# A minibinder against Marinobacter phosphoglycolate phosphatase

A phenylalanine in a surface loop was the most distinctive residue of the site on this target, the phosphoglycolate phosphatase of Marinobacter. Around it lay valines, prolines and a few polar and charged residues, which a 75-residue minibinder faced with its second and third helices.

Target sequence: MIDTYLFDWGGTLMVDFPGTPGKMCDWKVVQAVDGAPEALEFLSQSAKIYVATGAEESSESEIKGAFSRVGLDKFVSGYFCKSNVGLPKGSPEFLEAILNRLGLPASRAAVVGDSFVKDIKPAMRLGIKPIWLTQENAPRGTEVRVIRSLRELCI

Starting binder: QLSEEELDRLVEIVAQLLQASQYRQQARALRRFRERVRRREEEGEDDEDTEEMREQFVYALQYYLQKLMEEAEQQ

Backbone model:
């Protein structure tokens, strides 16, 4: 039974406009991804929600501030990033460290992200349920839940 | 320098092309971003903050145009 969700930040919960200079938390305009408030409100009723991001230059408080600006912080139980995990997201140990801090077996967690390589593949290796937000088809022979919209999490 | 009407038309063209190329979320995000910038401009805000918002929007628009051109060359 999944009772904990680890969401990526850019491209998953908040719109990542590549090419925009600076850190997303410093952007004049930040936006929630379509369906994010609905999904987080729904899941928060029965699960804990954490952000697990590869952002290297943003502190936990800066990330929390960005989520407050789009009204999502109230659904999030915590934020994990390089500065507070001590490991970059590209490190194979990043998700493992998060699970250890939460005292959580992989079988009770899901990862939601838009990058197969950065989010989904590491989750699969650790036995964390992978949920891929994409318009692509799942790779043949893999057990990856593909969603086209965050609203699909509201089932 | 584009008029607001010309910018609205360009944004809609880019958004429709993004949607046709399987970038539906990006098309929705671009339309929402343009609407937020336009609303601030209609409220009579002609200040540094409004200029920064417009610059951020232009960066996003330029990125999507380049991405669409790259996709067209692969077809």
């Amino acid at each position: 039974m999944i009772d904990t969700y680890l969401f990526d930040w850019g491209g998953t919960l908040m719109v990542d406009f590549p090419g925009t200079p600076g850190k997303m938390c410093d952007w004049k305009v930040v936006q929630a991804v379509d369906g994010a408030p609905e999904a987080l409100e729904f899941l928060s009723q029965s699960a804990k929600i954490y952000v697990a991001t590869g952002a290297e230059e943003s502190s936990e408080s800066e990330i929390k501030g960005a989520f407050s600006r789009v009204g999502l912080d109230k659904f999030v139980s915590g934020y994990f990033c390089k500065s507070n995990v001590g490991l970059p997201k590209g490190s194979p140990e990043f998700l493992e460290a998060i699970l250890n801090r939460l005292g959580l077996p992989a079988s009770r967690a899901a990862v939601v992200g838009d990058s197969f390589v950065k989010d989904i593949k590491p989750a699969m290796r650790l036995g964390i349920k992978p949920i891929w937000l994409t318009q692509e088809n799942a790779p043949r022979g893999t057990e990856v839940r593909v969603i086209r919209s965050l609203r699909e999490l509201c089932i | 320098q584009l008029s607001e009407e010309e910018l609205d038309r360009l944004v809609e063209i880019v958004a429709q092309l993004l949607q046709a190329s399987q970038y539906r979320q990006q098309a929705r995000a671009l339309r929402r971003f343009r609407e937020r910038v336009r609303r601030r401009e209609e409220e009579g805000e002609d200040d540094e903050d409004t200029e920064e918002m417009r610059e951020q929007f232009v960066y996003a628009l330029q990125y999507y145009l380049q991405k669409l051109m790259e996709e067209a060359e692969q077809q």

The structures and outcomes described here all came from computation, and none was measured in an experiment. Each mutant was made from the best design up to that point, called the template, and compared with it. Mutations always refer to the binder.

## E43A

Binder E43, in helix 2, had no lasting contact with the target. The predicted binding outlook for E43A was neutral, and the template was kept. Alanine made no contact either, so this charge appeared to contribute little to the interface.

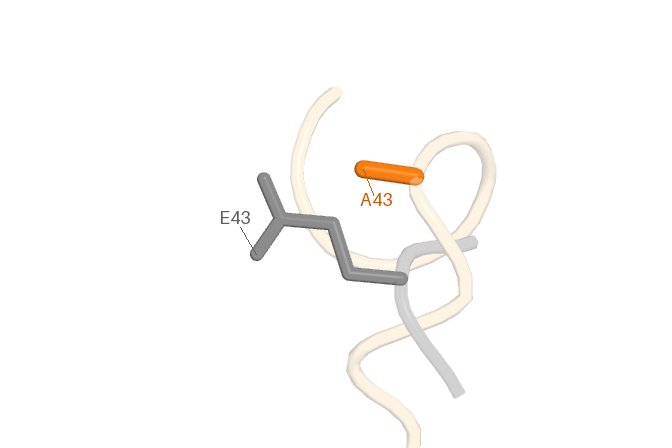
E43A is shown with no target residue close enough to draw, in the close-up colours of gray for the old side chain, orange for the new and blue for any target residues. Only one of the repeated predictions is pictured each time, with dashes for its possible hydrogen bonds; some don't hold up in repeat predictions, and the text doesn't count them.

## V37L

Binder V37, also in helix 2, lacked any consistent contact with the target. In the model, V37L seemed to help binding, and the mutant became the template. Leucine stayed clear of the target too, so contacts did not explain the gain. It favors helices more than valine does and may have steadied the binder's fold.

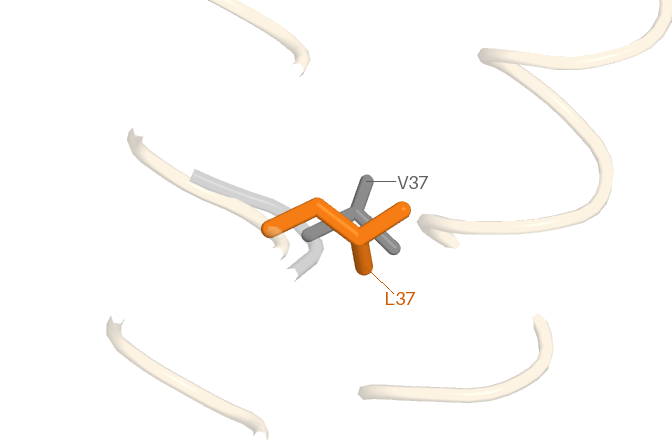
V37L is shown with no target residue near enough to include.

## E52R

Binder E52, in helix 3, lay against target K28 and formed a salt bridge with it. With E52R made, the binder was predicted to bind worse, and the mutation was dropped. Arginine still lay against the lysine, but the salt bridge was gone. Binder R32 and R36 lost their contacts with target Q31, while binder A29 reached target F17. Placing one positive charge beside another probably unsettled this part of the interface.

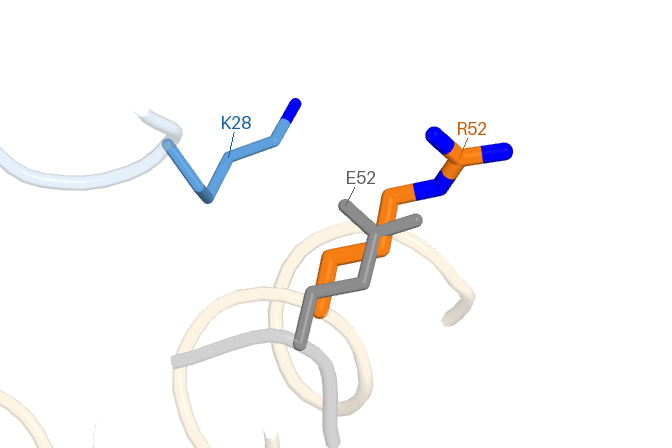
E52R is shown beside target K28.

## E52Q

The same glutamate, paired with target K28, was next changed to glutamine. With E52Q in place, the binder appeared to match the template in predicted binding, and E52 stayed. Glutamine kept the packing and replaced the salt bridge with a hydrogen bond. A neutral partner thus seemed sufficient for the lysine, suggesting that arginine had suffered more from repulsion than from the missing bridge.

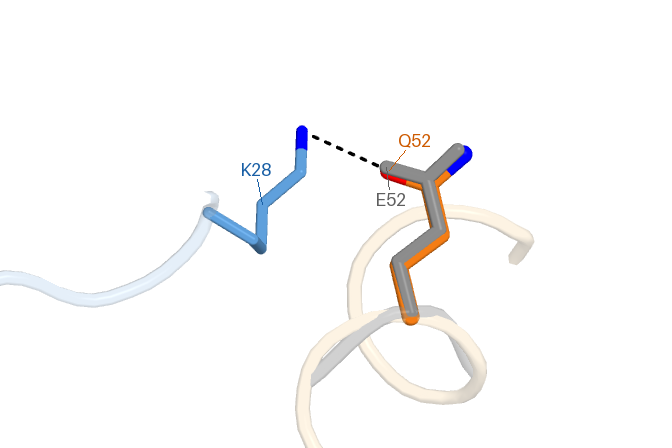
E52Q is shown with target K28.

## A29Q

Binder A29, in helix 2, rested on target V15, and its backbone hydrogen-bonded to target Q31. The computed binding outlook for A29Q was negative, so alanine was retained. Glutamine still touched V15 but lost the backbone bond. The longer side chain may have kept the helix from approaching closely enough.

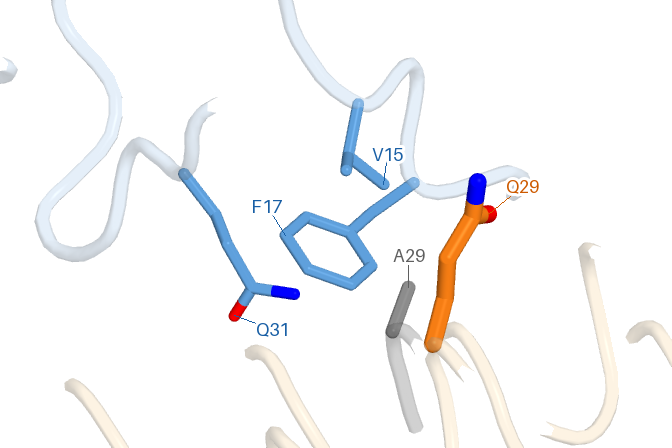
A29Q is shown among target V15, F17 and Q31.

## F33L

Binder F33, in helix 2, packed against target F17 and V29. F33L seemed to hurt modelled binding and was not kept. Leucine reached F17 but no longer V29. Binder E52 lost its salt bridge to target K28 and binder M53 its packing there, although binder A60 picked up target P18. Leucine was probably too small to span the hydrophobic patch, letting helix 3 shift.

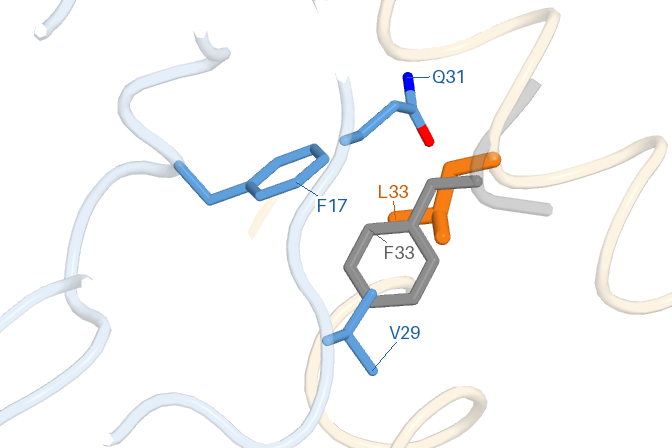
F33L is shown with target F17, V29 and Q31.

## F33A

F33A removed the entire ring that lay on target F17 and V29. With this mutation, the binder was expected to bind far worse, and the template stood. No reliable bound arrangement emerged, so there were no new contacts to interpret. A methyl group presumably left much more of the patch uncovered than leucine had.

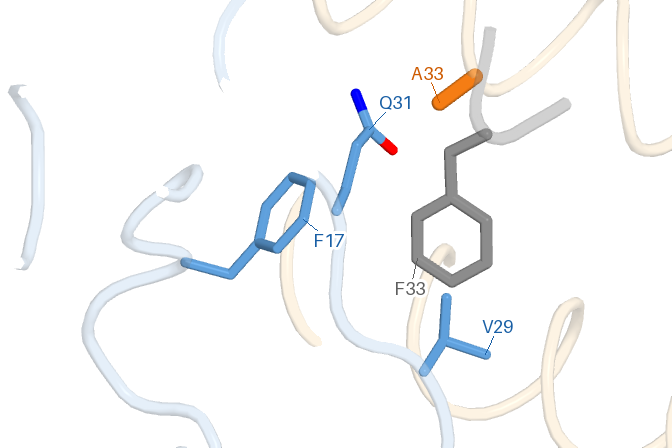
F33A is shown near target F17, V29 and Q31.

## R28K

Binder R28, in helix 2, formed a salt bridge with target D34 while sitting near the like charge of target R151. With R28K in place, predicted binding was about level with the template, which kept its arginine. Lysine preserved the bridge, packed against D34 and remained near R151, and binder R32 gained a hydrogen bond to the backbone of target A32. Either positive side chain apparently suited the aspartate.

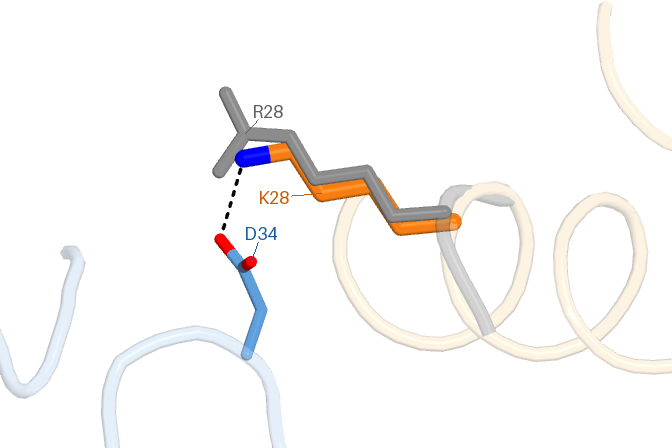
R28K is shown next to target D34.

## Q25R

Binder Q25, in helix 2, hydrogen-bonded to the backbone of target R148. The predicted binding outlook for Q25R was negative, and it was set aside. Arginine gave up that bond and lay against target L133, a strand residue. A charged group may have been a poor fit beside a leucine and close to the target's own arginine.

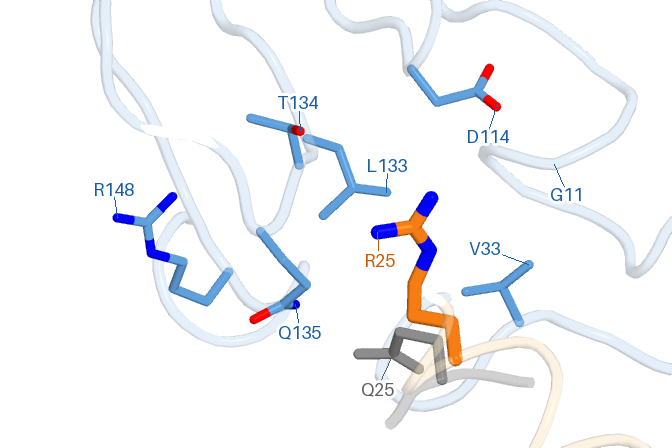
Q25R is shown with nearby target residues including V33, L133, Q135 and R148.

## R36E

Binder R36, in helix 2, hydrogen-bonded to target Q31 and the backbone of target V30. In the calculation, R36E seemed to hurt binding, so the template was unchanged. Glutamate held no stable contact. New contacts elsewhere, from binder A29 to target F17, binder Q56 to the target K28 backbone and binder Y59 to target T20, did not compensate. Glutamate is shorter than arginine and cannot donate hydrogen bonds, which likely explained the loss.

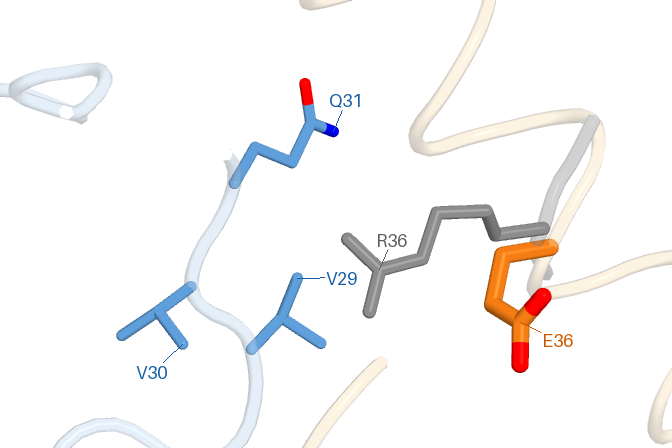
R36E is shown with target V29, V30 and Q31.

## Y63A

Binder Y63, in helix 3, leaned on target P18. With Y63A made, the binder was predicted to bind better, and this mutant became the template. Alanine still touched P18, and binder R32 gained a hydrogen bond to the target A32 backbone. That bond had also appeared with R28K without a gain, so a likelier explanation was that the smaller side chain let the helix settle against the loop.

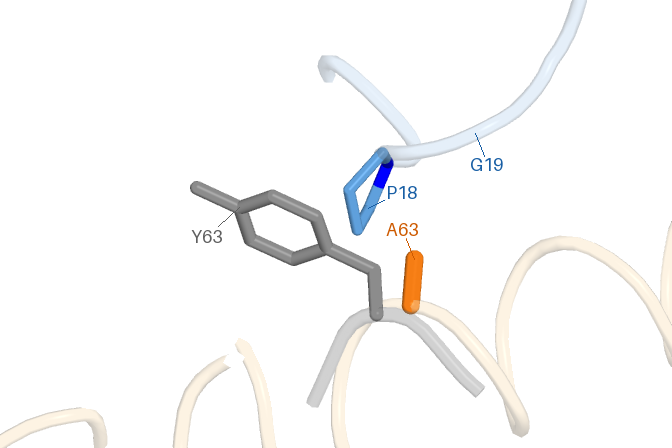
Y63A is shown beside target P18 and G19.

## F33N

F33N put a polar amide in place of the binder ring covering target F17 and V29. With it, the binder appeared to fall far below the template in predicted binding, and F33 was retained. The model could not place the binder with confidence. Asparagine was probably both too small and too polar for this patch.

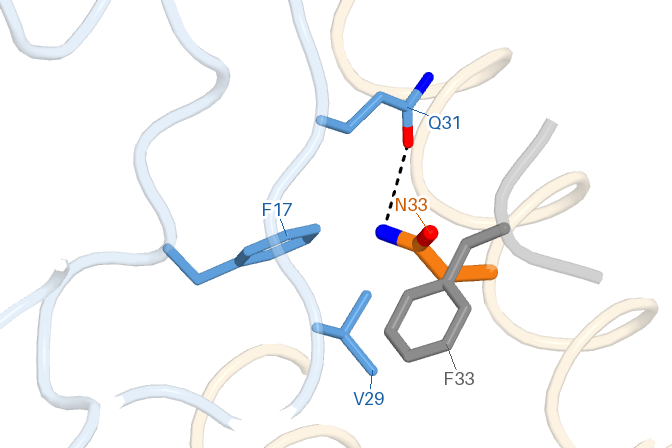
F33N is shown with target F17, V29 and Q31.

## F33T

Threonine was then tried in place of binder F33 and its packing on target F17 and V29. The computed binding outlook for F33T was strongly negative, and it was discarded. Again no dependable complex was obtained. A short, branched side chain with a hydroxyl presumably could not replace the ring's broad nonpolar face.

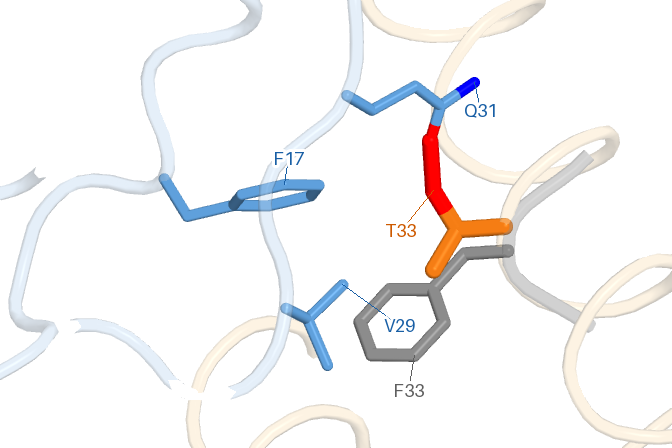
F33T is shown alongside target F17, V29 and Q31.

## D49S

Binder D49, in helix 3, formed a salt bridge with target K28. D49S seemed not to matter for predicted binding, and the aspartate stayed. Serine hydrogen-bonded to the lysine instead. As at binder position 52, a neutral polar partner appeared adequate, at least while the other acidic residue remained.

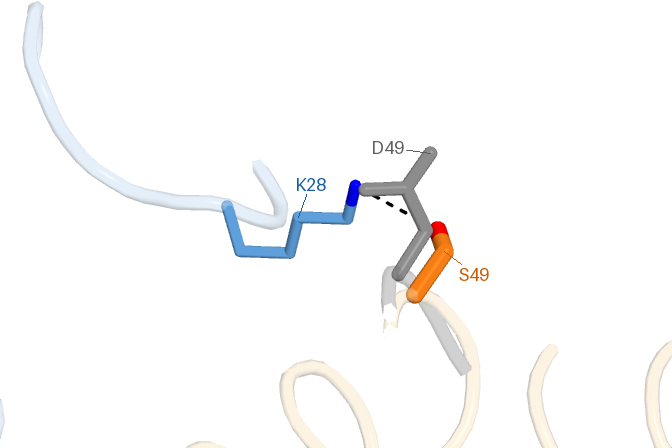
D49S is shown with target K28.

## R36E and Q56L

This mutant combined R36E with Q56L. Binder R36 had bonded to target Q31 and the V30 backbone, while binder Q56, in helix 3, had packed on target T20 and V29 and bonded to the V29 backbone. With both mutations made, the binder was expected to bind far worse, and neither was kept. No trustworthy binding arrangement was found. Losing hydrogen bonds to the same loop from both helices may have been too much. R36E alone had cost less, but on an earlier template, and Q56L was never tested by itself.

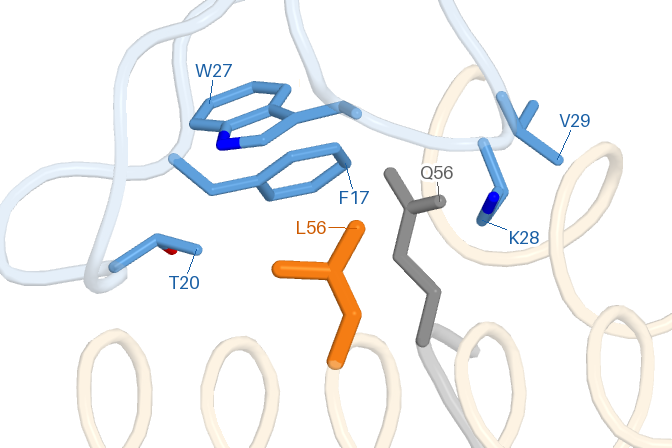
Q56L is shown with target F17, T20, W27, K28 and V29.

## Q25I and A60V

Q25I and A60V were introduced together. In this template, binder Q25 only grazed target V33, D34, R148 and S149, and binder A60, in helix 3, touched target F17. With the pair in place, the binder appeared to outbind the template in the model and replaced it. Isoleucine packed against target V33 and L133, and valine kept the contact with F17, while binder R32 lost its bond to the target A32 backbone. Fuller nonpolar packing was a plausible cause, though neither mutation could be credited separately.

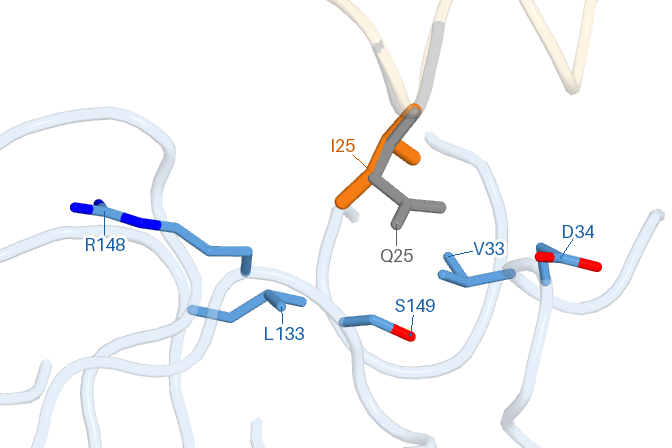
Q25I is shown among target V33, D34, L133, R148 and S149.

## Q22R and R24P

Q22R changed a binder loop residue that rested on target Q135, and R24P a helix 2 residue that just brushed it. The predicted binding outlook for the pair was neutral, so neither was carried forward. Both new side chains packed against Q135. This edge of the interface seemed tolerant, perhaps because proline is easily accommodated near the start of a helix, although opposing effects could have cancelled.

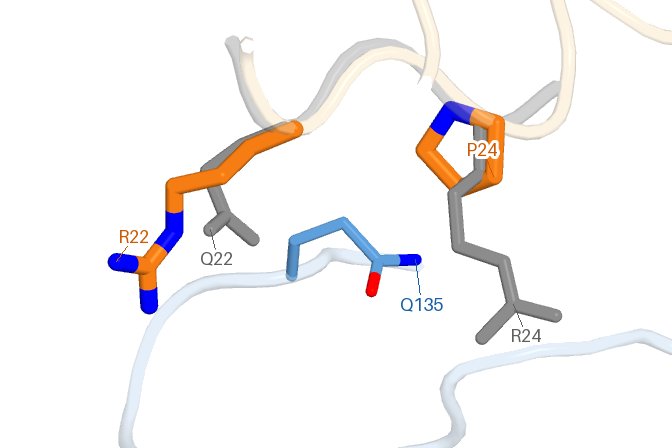
Q22R and R24P are shown with target Q135.

## F33A on the updated template

Binder F33 still packed on target F17 and V29 when F33A was repeated, now alongside Y63A, Q25I and A60V. The mutation seemed to hurt computed binding and was dropped, though the loss was smaller than before. This time a complex was modelled, with alanine touching F17 and its backbone bonding to target Q31. The V29 contact was gone, and binder I25 no longer reached target V33. The intervening mutations may have held the binder in place without making up for the ring.

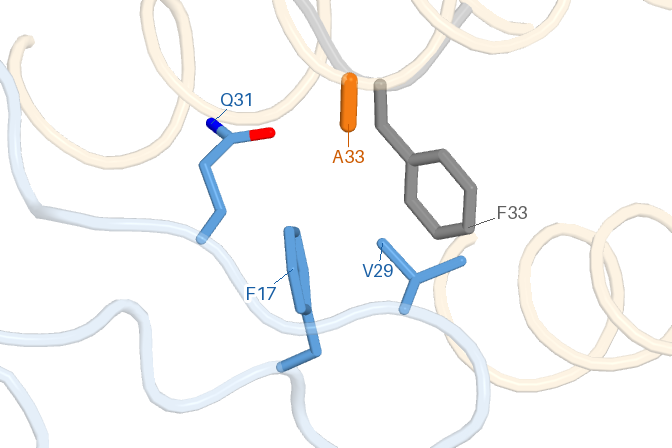
F33A on the updated template is shown with target F17, V29 and Q31.

## F57L

Binder F57, in helix 3, made no persistent contact with the target. With F57L made, the binder was predicted to bind better, and the mutant became the template. Leucine made no such contact either, leaving the gain unexplained by the interface. A change in packing within the binder was one possibility.

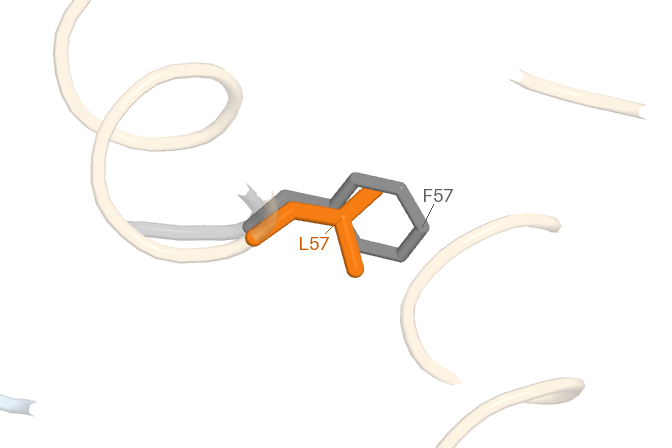
F57L is shown with no target residue within drawing range.

## The final design

The best design carried Q25I, V37L, F57L, A60V and Y63A. It was predicted to bind far better than the starting binder, and its interface was modelled with confidence.

Final binder: QLSEEELDRLVEIVAQLLQASQYRIQARALRRFRERLRRREEEGEDDEDTEEMREQLVYVLQAYLQKLMEEAEQQ

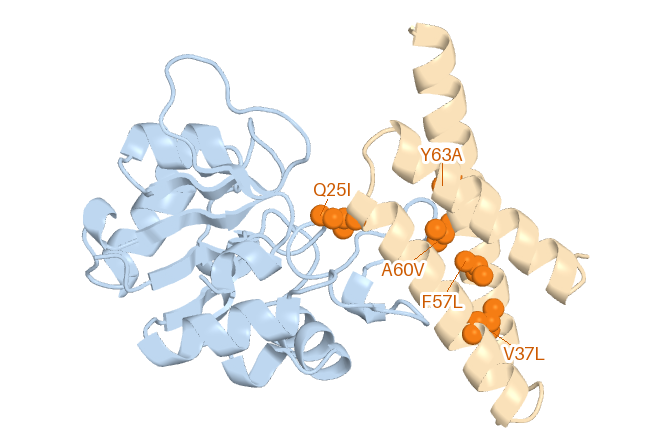
The final complex is shown with the target in pale blue, the binder in pale orange and the side chains that differ from the start as orange spheres.

## What the target wanted from a binder

Above all, the predictions favored a large hydrophobic side chain at binder position 33, spanning target F17 and V29. Phenylalanine did best, leucine fell short, and small or polar replacements were the most damaging. Around it, they favored alanine at binder position 29 near target V15 and at position 63 near target P18. As a pair, they favored isoleucine at binder position 25, on target V33 and L133, and valine at position 60, on target F17.

Among polar contacts, the predictions favored keeping binder R36 as a hydrogen-bond donor to target Q31 and the V30 backbone. Binder Q56 bonded to the same loop, though its own contribution was not isolated. Target D34 accepted arginine or lysine at binder position 28. Target K28 accepted acidic partners at binder positions 49 and 52, or a neutral polar one at either. Away from the interface, leucine was favored at binder positions 37 and 57.

The changes to avoid, according to the predictions, were shrinking binder F33, lengthening binder A29 to glutamine, reversing the charge at binder position 36 or 52, and placing arginine at binder position 25.